Nanobody design against a DUF3168 domain-containing protein

A leucine on one strand of the target, a DUF3168 domain-containing protein, lay at the centre of this site, with two cysteines close by and a helix to one side. The binder was a 112-residue nanobody. Every structure and outcome described here was computed, and none was measured.

Target sequence: MNQITTQLNRIIARLKLNEKLSKVKFIREHGNHSAEVNLTEFLAVVAVTDTSLSKKFVGDYLSPTVKGERFVAKVQIFVYAPSSENGNGLSEVTCEILQGLKKADTEKIIYDTSVSAIDFDNDMNAIYRKVEFTMEFCLCEEV

Starting nanobody: EVQLVESGGGLVQAGGSLRLSCVASGITYGLNAMAWYRQPPGNERDWVATIVNEMLLYADSVKGRFTVSRDNAKNTLYLQMNSLEPEDTATYYCWDFWNRIWGQGTLVTVSS

Predicted structure:
């Protein structure tokens, strides 16, 4: 569990180093955001939606004393455009996030990346696109 | 299809150093769970070192002398072997835990 959060936080931190994303606010889904806040800047809300065992491997000895299990986590990034811009730049910011994920993934643990159609979120009073991807990681324990 | 090719083996005097490489091809993800094994002449394969995520694990017989590392940009796993002893003589293999594939091996001979 901590390994999932750690890996995701590293990827997001690297993504935020991209100058073209410097004005996009990144938050976690469990962070505080209000439905009554009118967006004045782009907002990227990052959530882990599912974690499961990889079907390829369930338990394996990585050494005589350490056992590992391969997990996958599904991640969503909701990219909201400020309503004052009439949605301008939403596709461009989303594209920069996609390209940035490739650069940020130095461990090569991200795959199956996709982008949704534009939709409207009544609570955020904003249009958005959803970027989805899968992360792979190993959970390791001494035995 | 994934393939692993080891290189860097050879003949070296005791106390010397060698750096082994294992190049992976056909992968779309990083070398995040990899190991080195060795097979001394006439013996079974023995575990040498493992790298998983950021964790490094070593057999007691090589601790402090060997270092495993990787470069995911080059799809390459490394084994730096220092202070080599004749008992390190073996064919060295890399192993990919995710794909369960061995390389073909590279021979290291350490002379007295």
């Amino acid at each position: 569990m901590n390994q999932i959060t750690t890996q995701l936080n590293r990827i997001i931190a690297r993504l935020k180093l991209n100058e073209k994303l410097s004005k996009v606010k990144f938050i976690r889904e469990h962070g505080n955001h209000s439905a009554e806040v009118n967006l004045t800047e782009f907002l990227a809300v990052v959530a882990v939606t599912d974690t499961s065992l990889s079907k390829k491997f369930v338990g394996d000895y990585l050494s005589p004393t350490v056992k590992g299990e391969r997990f996958v986590a599904k991640v969503q990034i909701f990219v909201y455009a400020p309503s004052s811009e009439n949605g301008n730049g939403l596709s461009e910011v989303t594209c920069e996030i996609l390209q940035g994920l490739k650069k940020a993934d130095t461990e090569k643990i991200i795959y199956d990346t996709s982008v949704s159609a534009i939709d409207f979120d009544n609570d955020m009073n904003a249009i958005y696109r959803k970027v989805e991807f899968t992360m792979e990681f190993c959970l390791c324990e001494e035995v | 299809e994934v393939q692993l090719v080891e290189s860097g083996g050879g003949l070296v005097q005791a106390g010397g150093s060698l750096r082994l490489s294992c190049v992976a091809s056909g992968i779309t993800y990083g070398l995040n769970a990899m190991a080195w094994y060795r097979q001394p002449p006439g013996n079974e394969r023995d575990w040498v070192a493992t790298i998983v995520n950021e964790m490094l694990l070593y057999a007691d017989s090589v601790k402090g002398r060997f270092t495993v590392s990787r470069d995911n940009a080059k799809n390459t796993l490394y084994l730096q072997m220092n202070s080599l002893e004749p008992e390190d003589t073996a064919t060295y293999y890399c192993w990919d835990f995710w794909n369960r594939i061995w390389g073909q091996g590279t021979l290291v001979t350490v002379s007295s």

Numbering ran sequentially along each chain, without an antibody scheme. Initially, the binder's CDR2 loop covered target Leu62, Cys138 and Cys140, CDR1 met Glu107 and Lys108, and CDR3 reached Phe57, Asp60 and Arg70. Each round altered the parent, meaning the best design so far, and was compared with it.

Round 1. G30Y+R100N ranked lower in the prediction. In the parent, CDR1 Gly30 shared a backbone hydrogen bond with target Lys108, and CDR3 Arg100 formed a salt bridge with target Asp60. Neutral asparagine cannot preserve that charge pairing, but the variant could not be placed reliably, so the cause stayed uncertain.

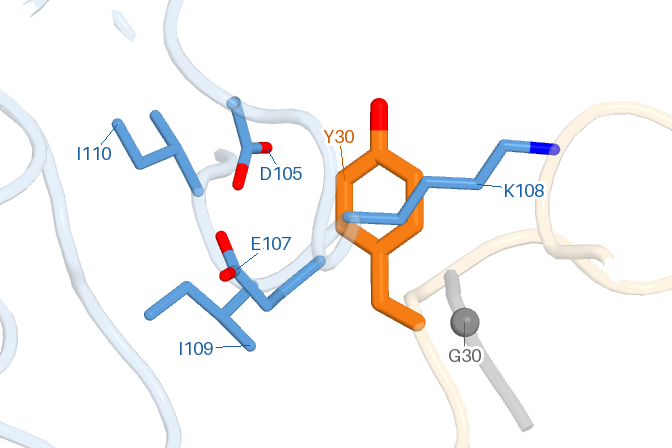
G30Y near target Glu107, Lys108 and Ile109, overlaid on the parent's pose, with the old side chain gray, the new orange and target residues blue. Only one of the repeated predictions is pictured each time, with dashes for its possible hydrogen bonds; the text goes by what most predictions agree on, which may be fewer bonds.

Round 2. With Y29Q+A33W, both in CDR1, the modelled interaction got stronger. Position 29 only grazed target Lys108 before and after. Ala33 had made no lasting contact, whereas Trp33 lay against target Phe57, Leu62, Gly68, Glu69, Arg70 and Cys138 and hydrogen-bonded to Glu136. The broad indole ring probably filled unused space, although neither substitution was tested alone. This design became the parent.

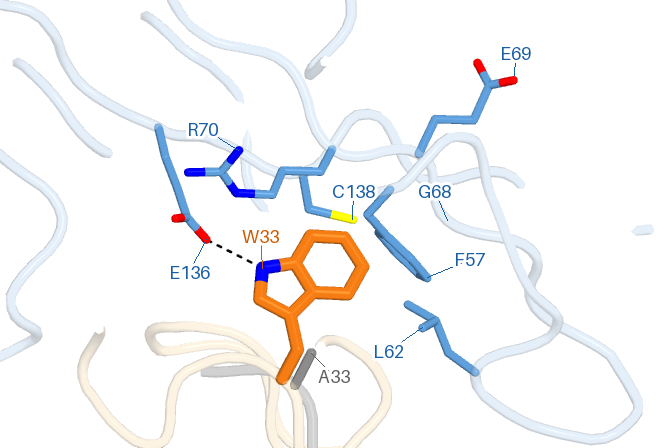
A33W among target Phe57, Leu62, Arg70, Glu136 and Cys138.

Round 3. L57G came out behind in the prediction. Binder Leu57, in CDR2, had rested on target Val66, and glycine left nothing to cover that hydrophobic side chain. Binder Met55 also shifted from target Cys140 to Leu62, suggesting that the loop had resettled.

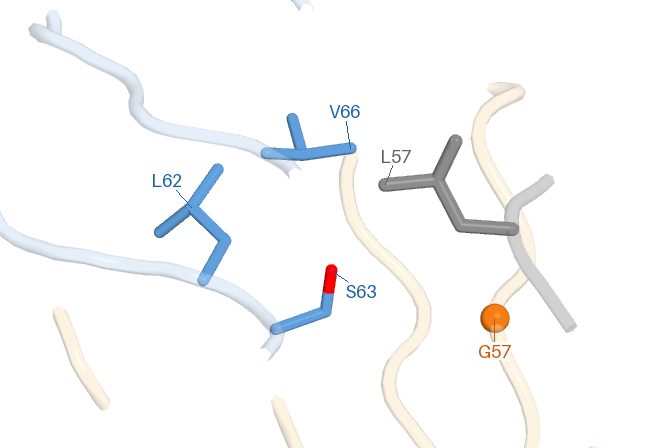
L57G beside target Leu62, Ser63 and Val66.

Round 4. T50L weakened the modelled interaction. Thr50 in CDR2 had both touched target Leu62 and hydrogen-bonded to its backbone. Leucine, lacking a hydroxyl, kept only the packing, and binder Trp47 lost its bond to the same backbone. A small polar side chain apparently suited this spot better.

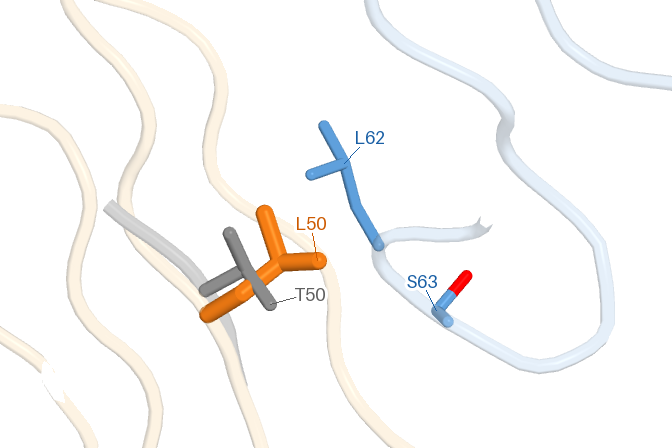
T50L next to target Leu62 and Ser63.

Round 5. N32I+W98F left the predicted ranking about level, and the parent stayed. Binder Asn32 had hydrogen-bonded to the backbone of target Glu107 and Lys108, which isoleucine merely brushed. In CDR3, Phe98 kept tryptophan's contact with target Arg70 but not Lys56. The lost contacts were perhaps minor, or offset by a new bond from binder Asn53 to target Gln7.

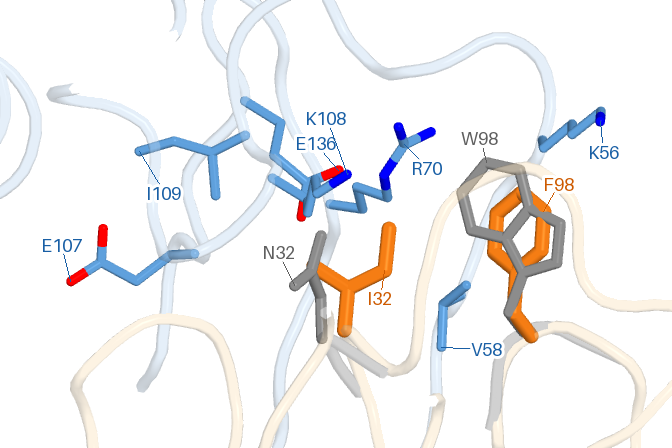
N32I+W98F with target Lys56, Arg70, Glu107 and Lys108.

Round 6. V52E fell far behind in the prediction. Val52 in CDR2 had nestled against target Leu62 and Cys138. No trustworthy pose emerged for the variant, but burying a charge between those nonpolar side chains would plausibly be costly.

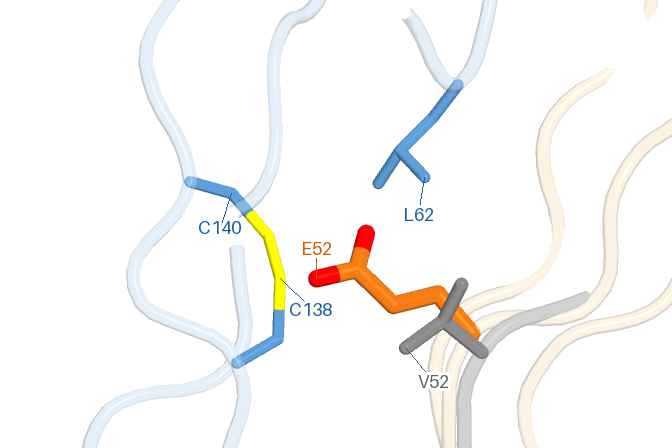
V52E, overlaid on the parent's pose, by target Leu62, Cys138 and Cys140.

Round 7. N32Y+F97H made the modelled interaction much weaker. Binder Tyr32 traded asparagine's bonds for packing on target Ile109, Phe137 and Cys138 and a bond to the Cys138 backbone. CDR3 Phe97 had covered target Phe57, Asp60 and Leu62, whereas histidine only hydrogen-bonded to Asp60. Lost hydrophobic cover or crowding by tyrosine could have been responsible.

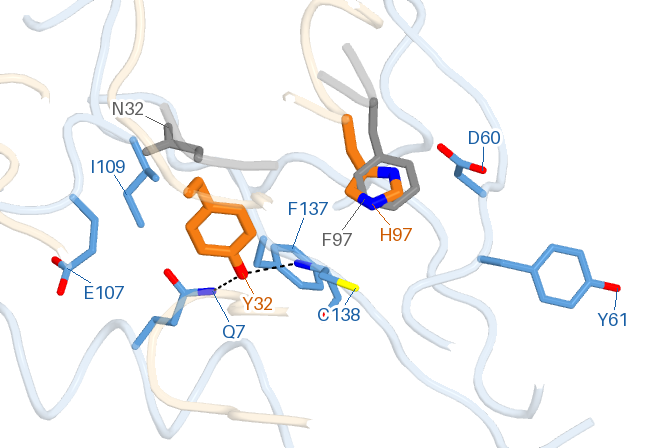
N32Y+F97H with target Asp60, Ile109, Phe137 and Cys138.

Round 8. V52P ranked far lower in the prediction. Proline kept valine's contact with target Leu62 but lost Cys138, and binder Trp33 and Glu54 shed contacts too. Being nonpolar was evidently insufficient, perhaps because proline's ring constrained the loop and fitted less well.

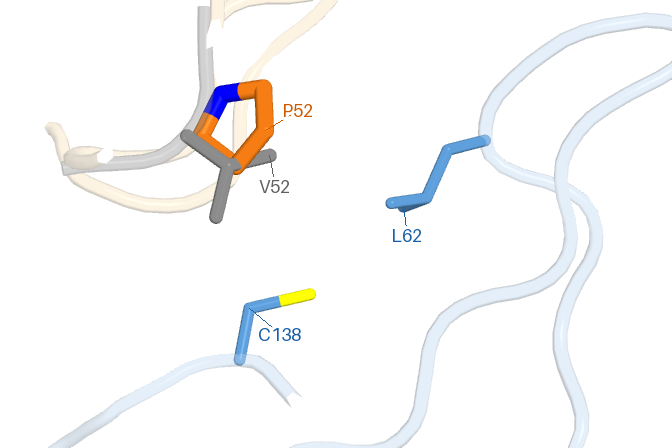
V52P beside target Leu62 and Cys138.

Round 9. For N53D+L57V, both in CDR2, the modelled interaction got weaker. Asp53 hydrogen-bonded to the backbone of target Cys138, which asparagine had only skimmed, and Val57 still touched target Val66. However, binder Asn32, Trp33 and Trp47 each lost a hydrogen bond. Those losses may have outweighed the gains, with neither substitution clearly to blame.

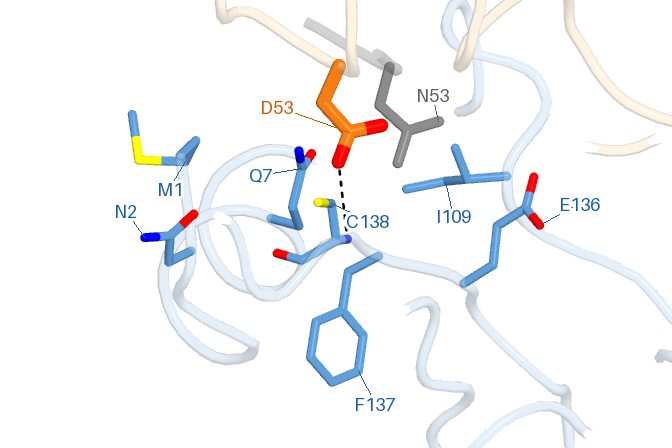
N53D near target Gln7, Glu136, Phe137 and Cys138.

Round 10. G30R made little difference to the prediction and was not kept. Binder Gly30 had scarcely reached target Lys108, while arginine bonded to its backbone and leaned on target Tyr111. This edge of the site seemed to tolerate a long side chain without rewarding it.

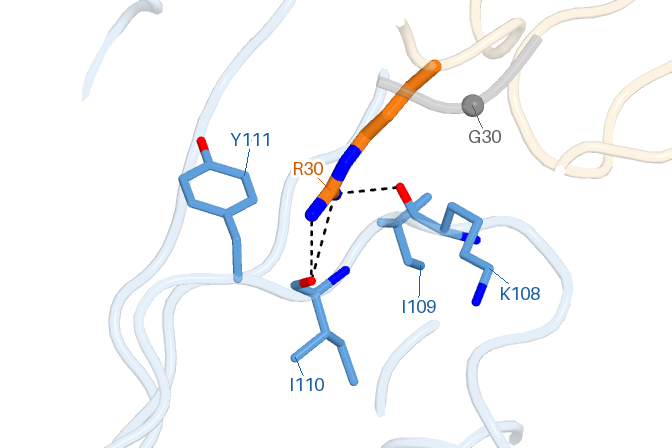
G30R alongside target Lys108 and Tyr111.

Round 11. W33Q+V52N came out far behind in the prediction. Of tryptophan's many target partners, binder Gln33 retained only Phe57 and Cys138. Binder Asn52 still met target Leu62 and Cys138, but with a polar amide. Both substitutions reduced the hydrophobic surface at the centre, and either could have explained the drop.

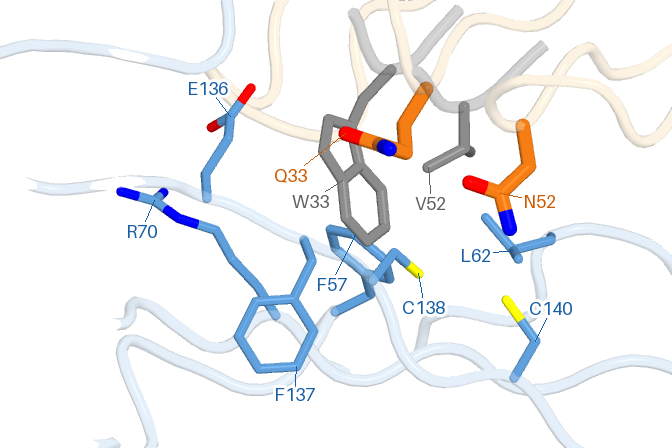
W33Q+V52N among target Phe57, Leu62, Arg70 and Cys138.

Round 12. The prediction ranked N32R+L57G lower. Binder Arg32 exchanged asparagine's backbone bonds for a salt bridge with target Glu136, but sat near the like charge of target Arg70. Binder Gly57 again gave up target Val66. Since L57G alone had already ranked lower, arginine's own effect was unclear.

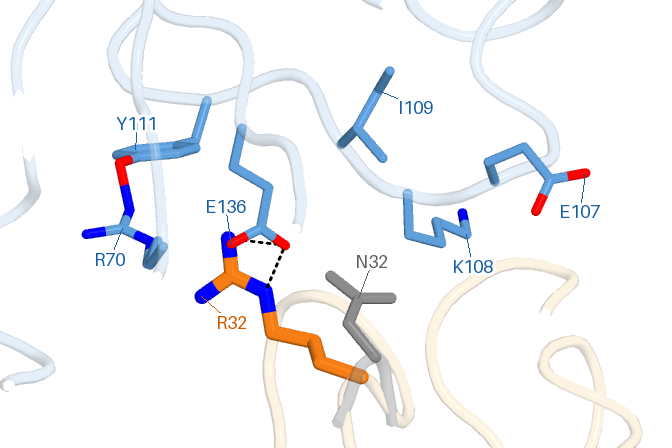
N32R near target Arg70, Glu107, Lys108 and Glu136.

Round 13. L57R gave a weaker modelled interaction. Arginine kept leucine's contact with target Val66 and added a salt bridge to Glu142, yet binder Trp47 lost its bond to target Leu62, and Trp33 and Glu54 lost some packing. As with glycine, replacing leucine seemed to unsettle other parts of the interface.

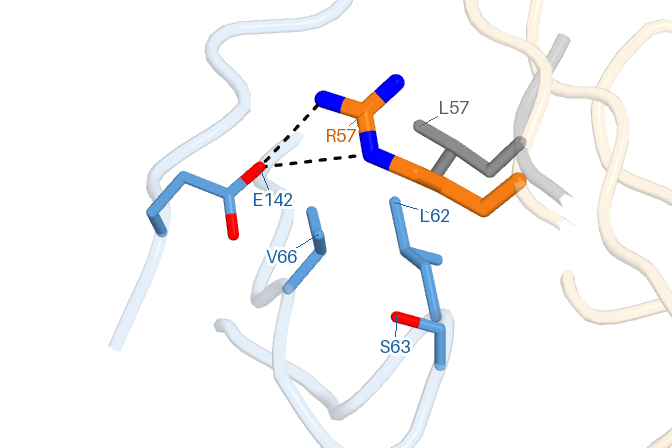
L57R with target Val66 and Glu142.

Round 14. Q29W+W33G ranked far lower in the prediction. Binder Trp29 reached target Tyr111, where glutamine had only grazed Lys108, but Gly33 kept none of the central tryptophan's contacts. Emptying that space was the likelier cause, consistent with rounds 2 and 11.

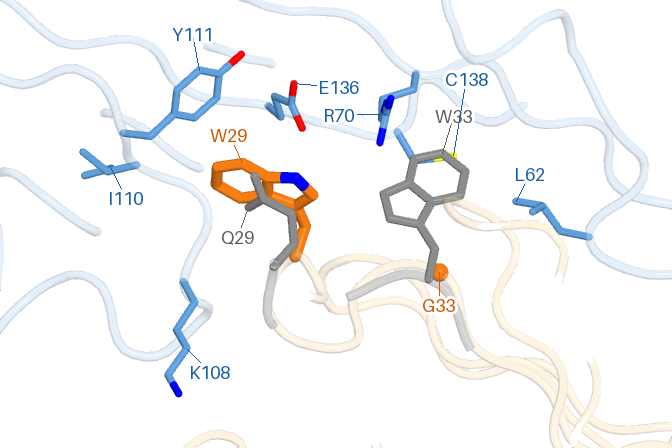
Q29W+W33G with target Leu62, Arg70, Tyr111 and Cys138.

Round 15. E54F+W98G came out ahead in the prediction and became the parent. CDR2 Glu54 had formed a salt bridge with target Arg10 but lay close to the negative Glu107. Phenylalanine removed that clash of charges and packed against Gln7 and Arg10 on the target helix. Binder Gly98 gave up tryptophan's contacts with target Lys56 and Arg70. Phe54 offered the readier explanation, though the two were never separated.

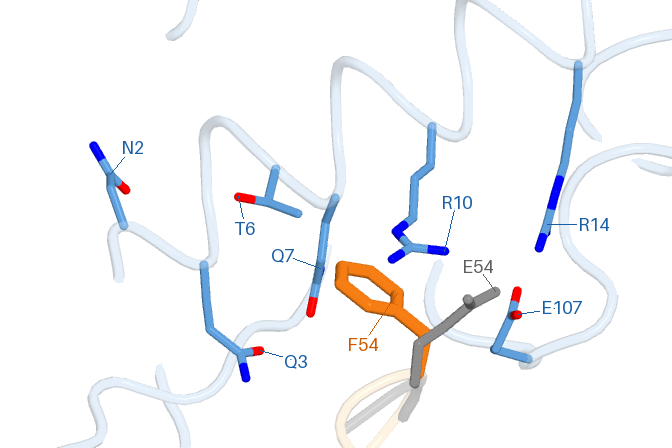
E54F against target Gln7, Arg10, Arg14 and Glu107.

Round 16. M55I strengthened the modelled interaction and was kept. In CDR2, methionine had touched target Cys140, whereas isoleucine sat on Cys138. Binder Trp33 gained target Gly59 while losing Glu69, and binder Leu57 gained target Leu62. The shorter, branched side chain may have let the hydrophobic cluster close more snugly.

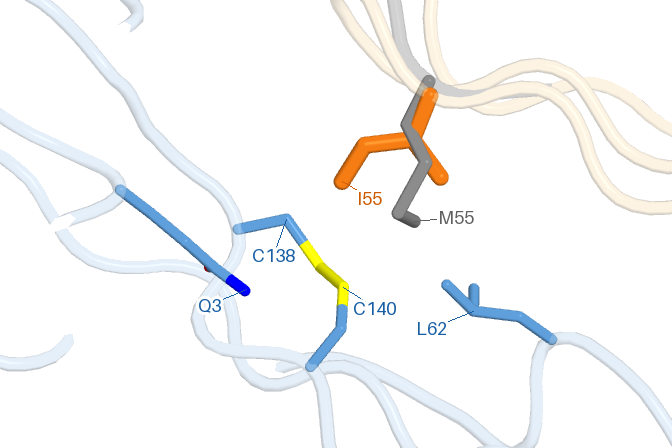
M55I near target Leu62, Cys138 and Cys140.

The best design overall carried Y29Q+A33W+E54F+M55I+W98G. It had a confidently predicted interface and ranked far above the starting nanobody.

Final nanobody: EVQLVESGGGLVQAGGSLRLSCVASGITQGLNWMAWYRQPPGNERDWVATIVNFILLYADSVKGRFTVSRDNAKNTLYLQMNSLEPEDTATYYCWDFGNRIWGQGTLVTVSS

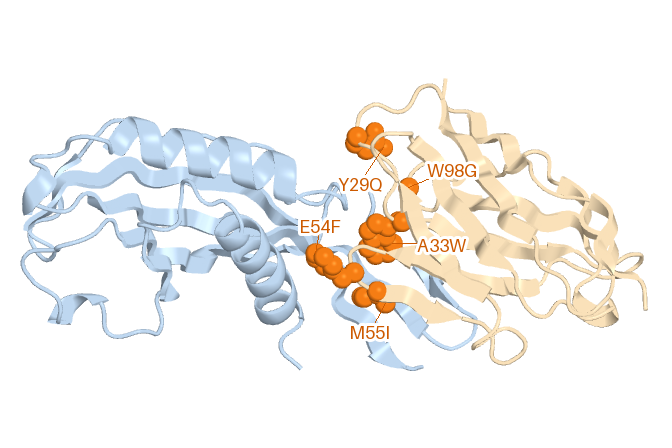
The final complex, with the target pale blue, the binder pale orange and side chains differing from the start as orange spheres.

The predictions favored close hydrophobic cover of target Phe57, Leu62, Val66 and Cys138. On the binder, that meant a large aromatic at 33, valine at 52, isoleucine at 55, leucine at 57 and probably phenylalanine at 97. An aromatic at 54 appeared to suit the target helix. Binder Thr50 and framework Trp47 supplied hydrogen bonds to the backbone of target Leu62, and binder Arg100 paired with target Asp60, though its value was never isolated. Binder positions 30 and 98 looked more permissive.

The predictions disfavored designs that shrank binder Trp33, put a charge or proline at 52, removed the hydroxyl at 50 or replaced Leu57. Added hydrogen bonds and salt bridges did not compensate when the central contacts were disturbed.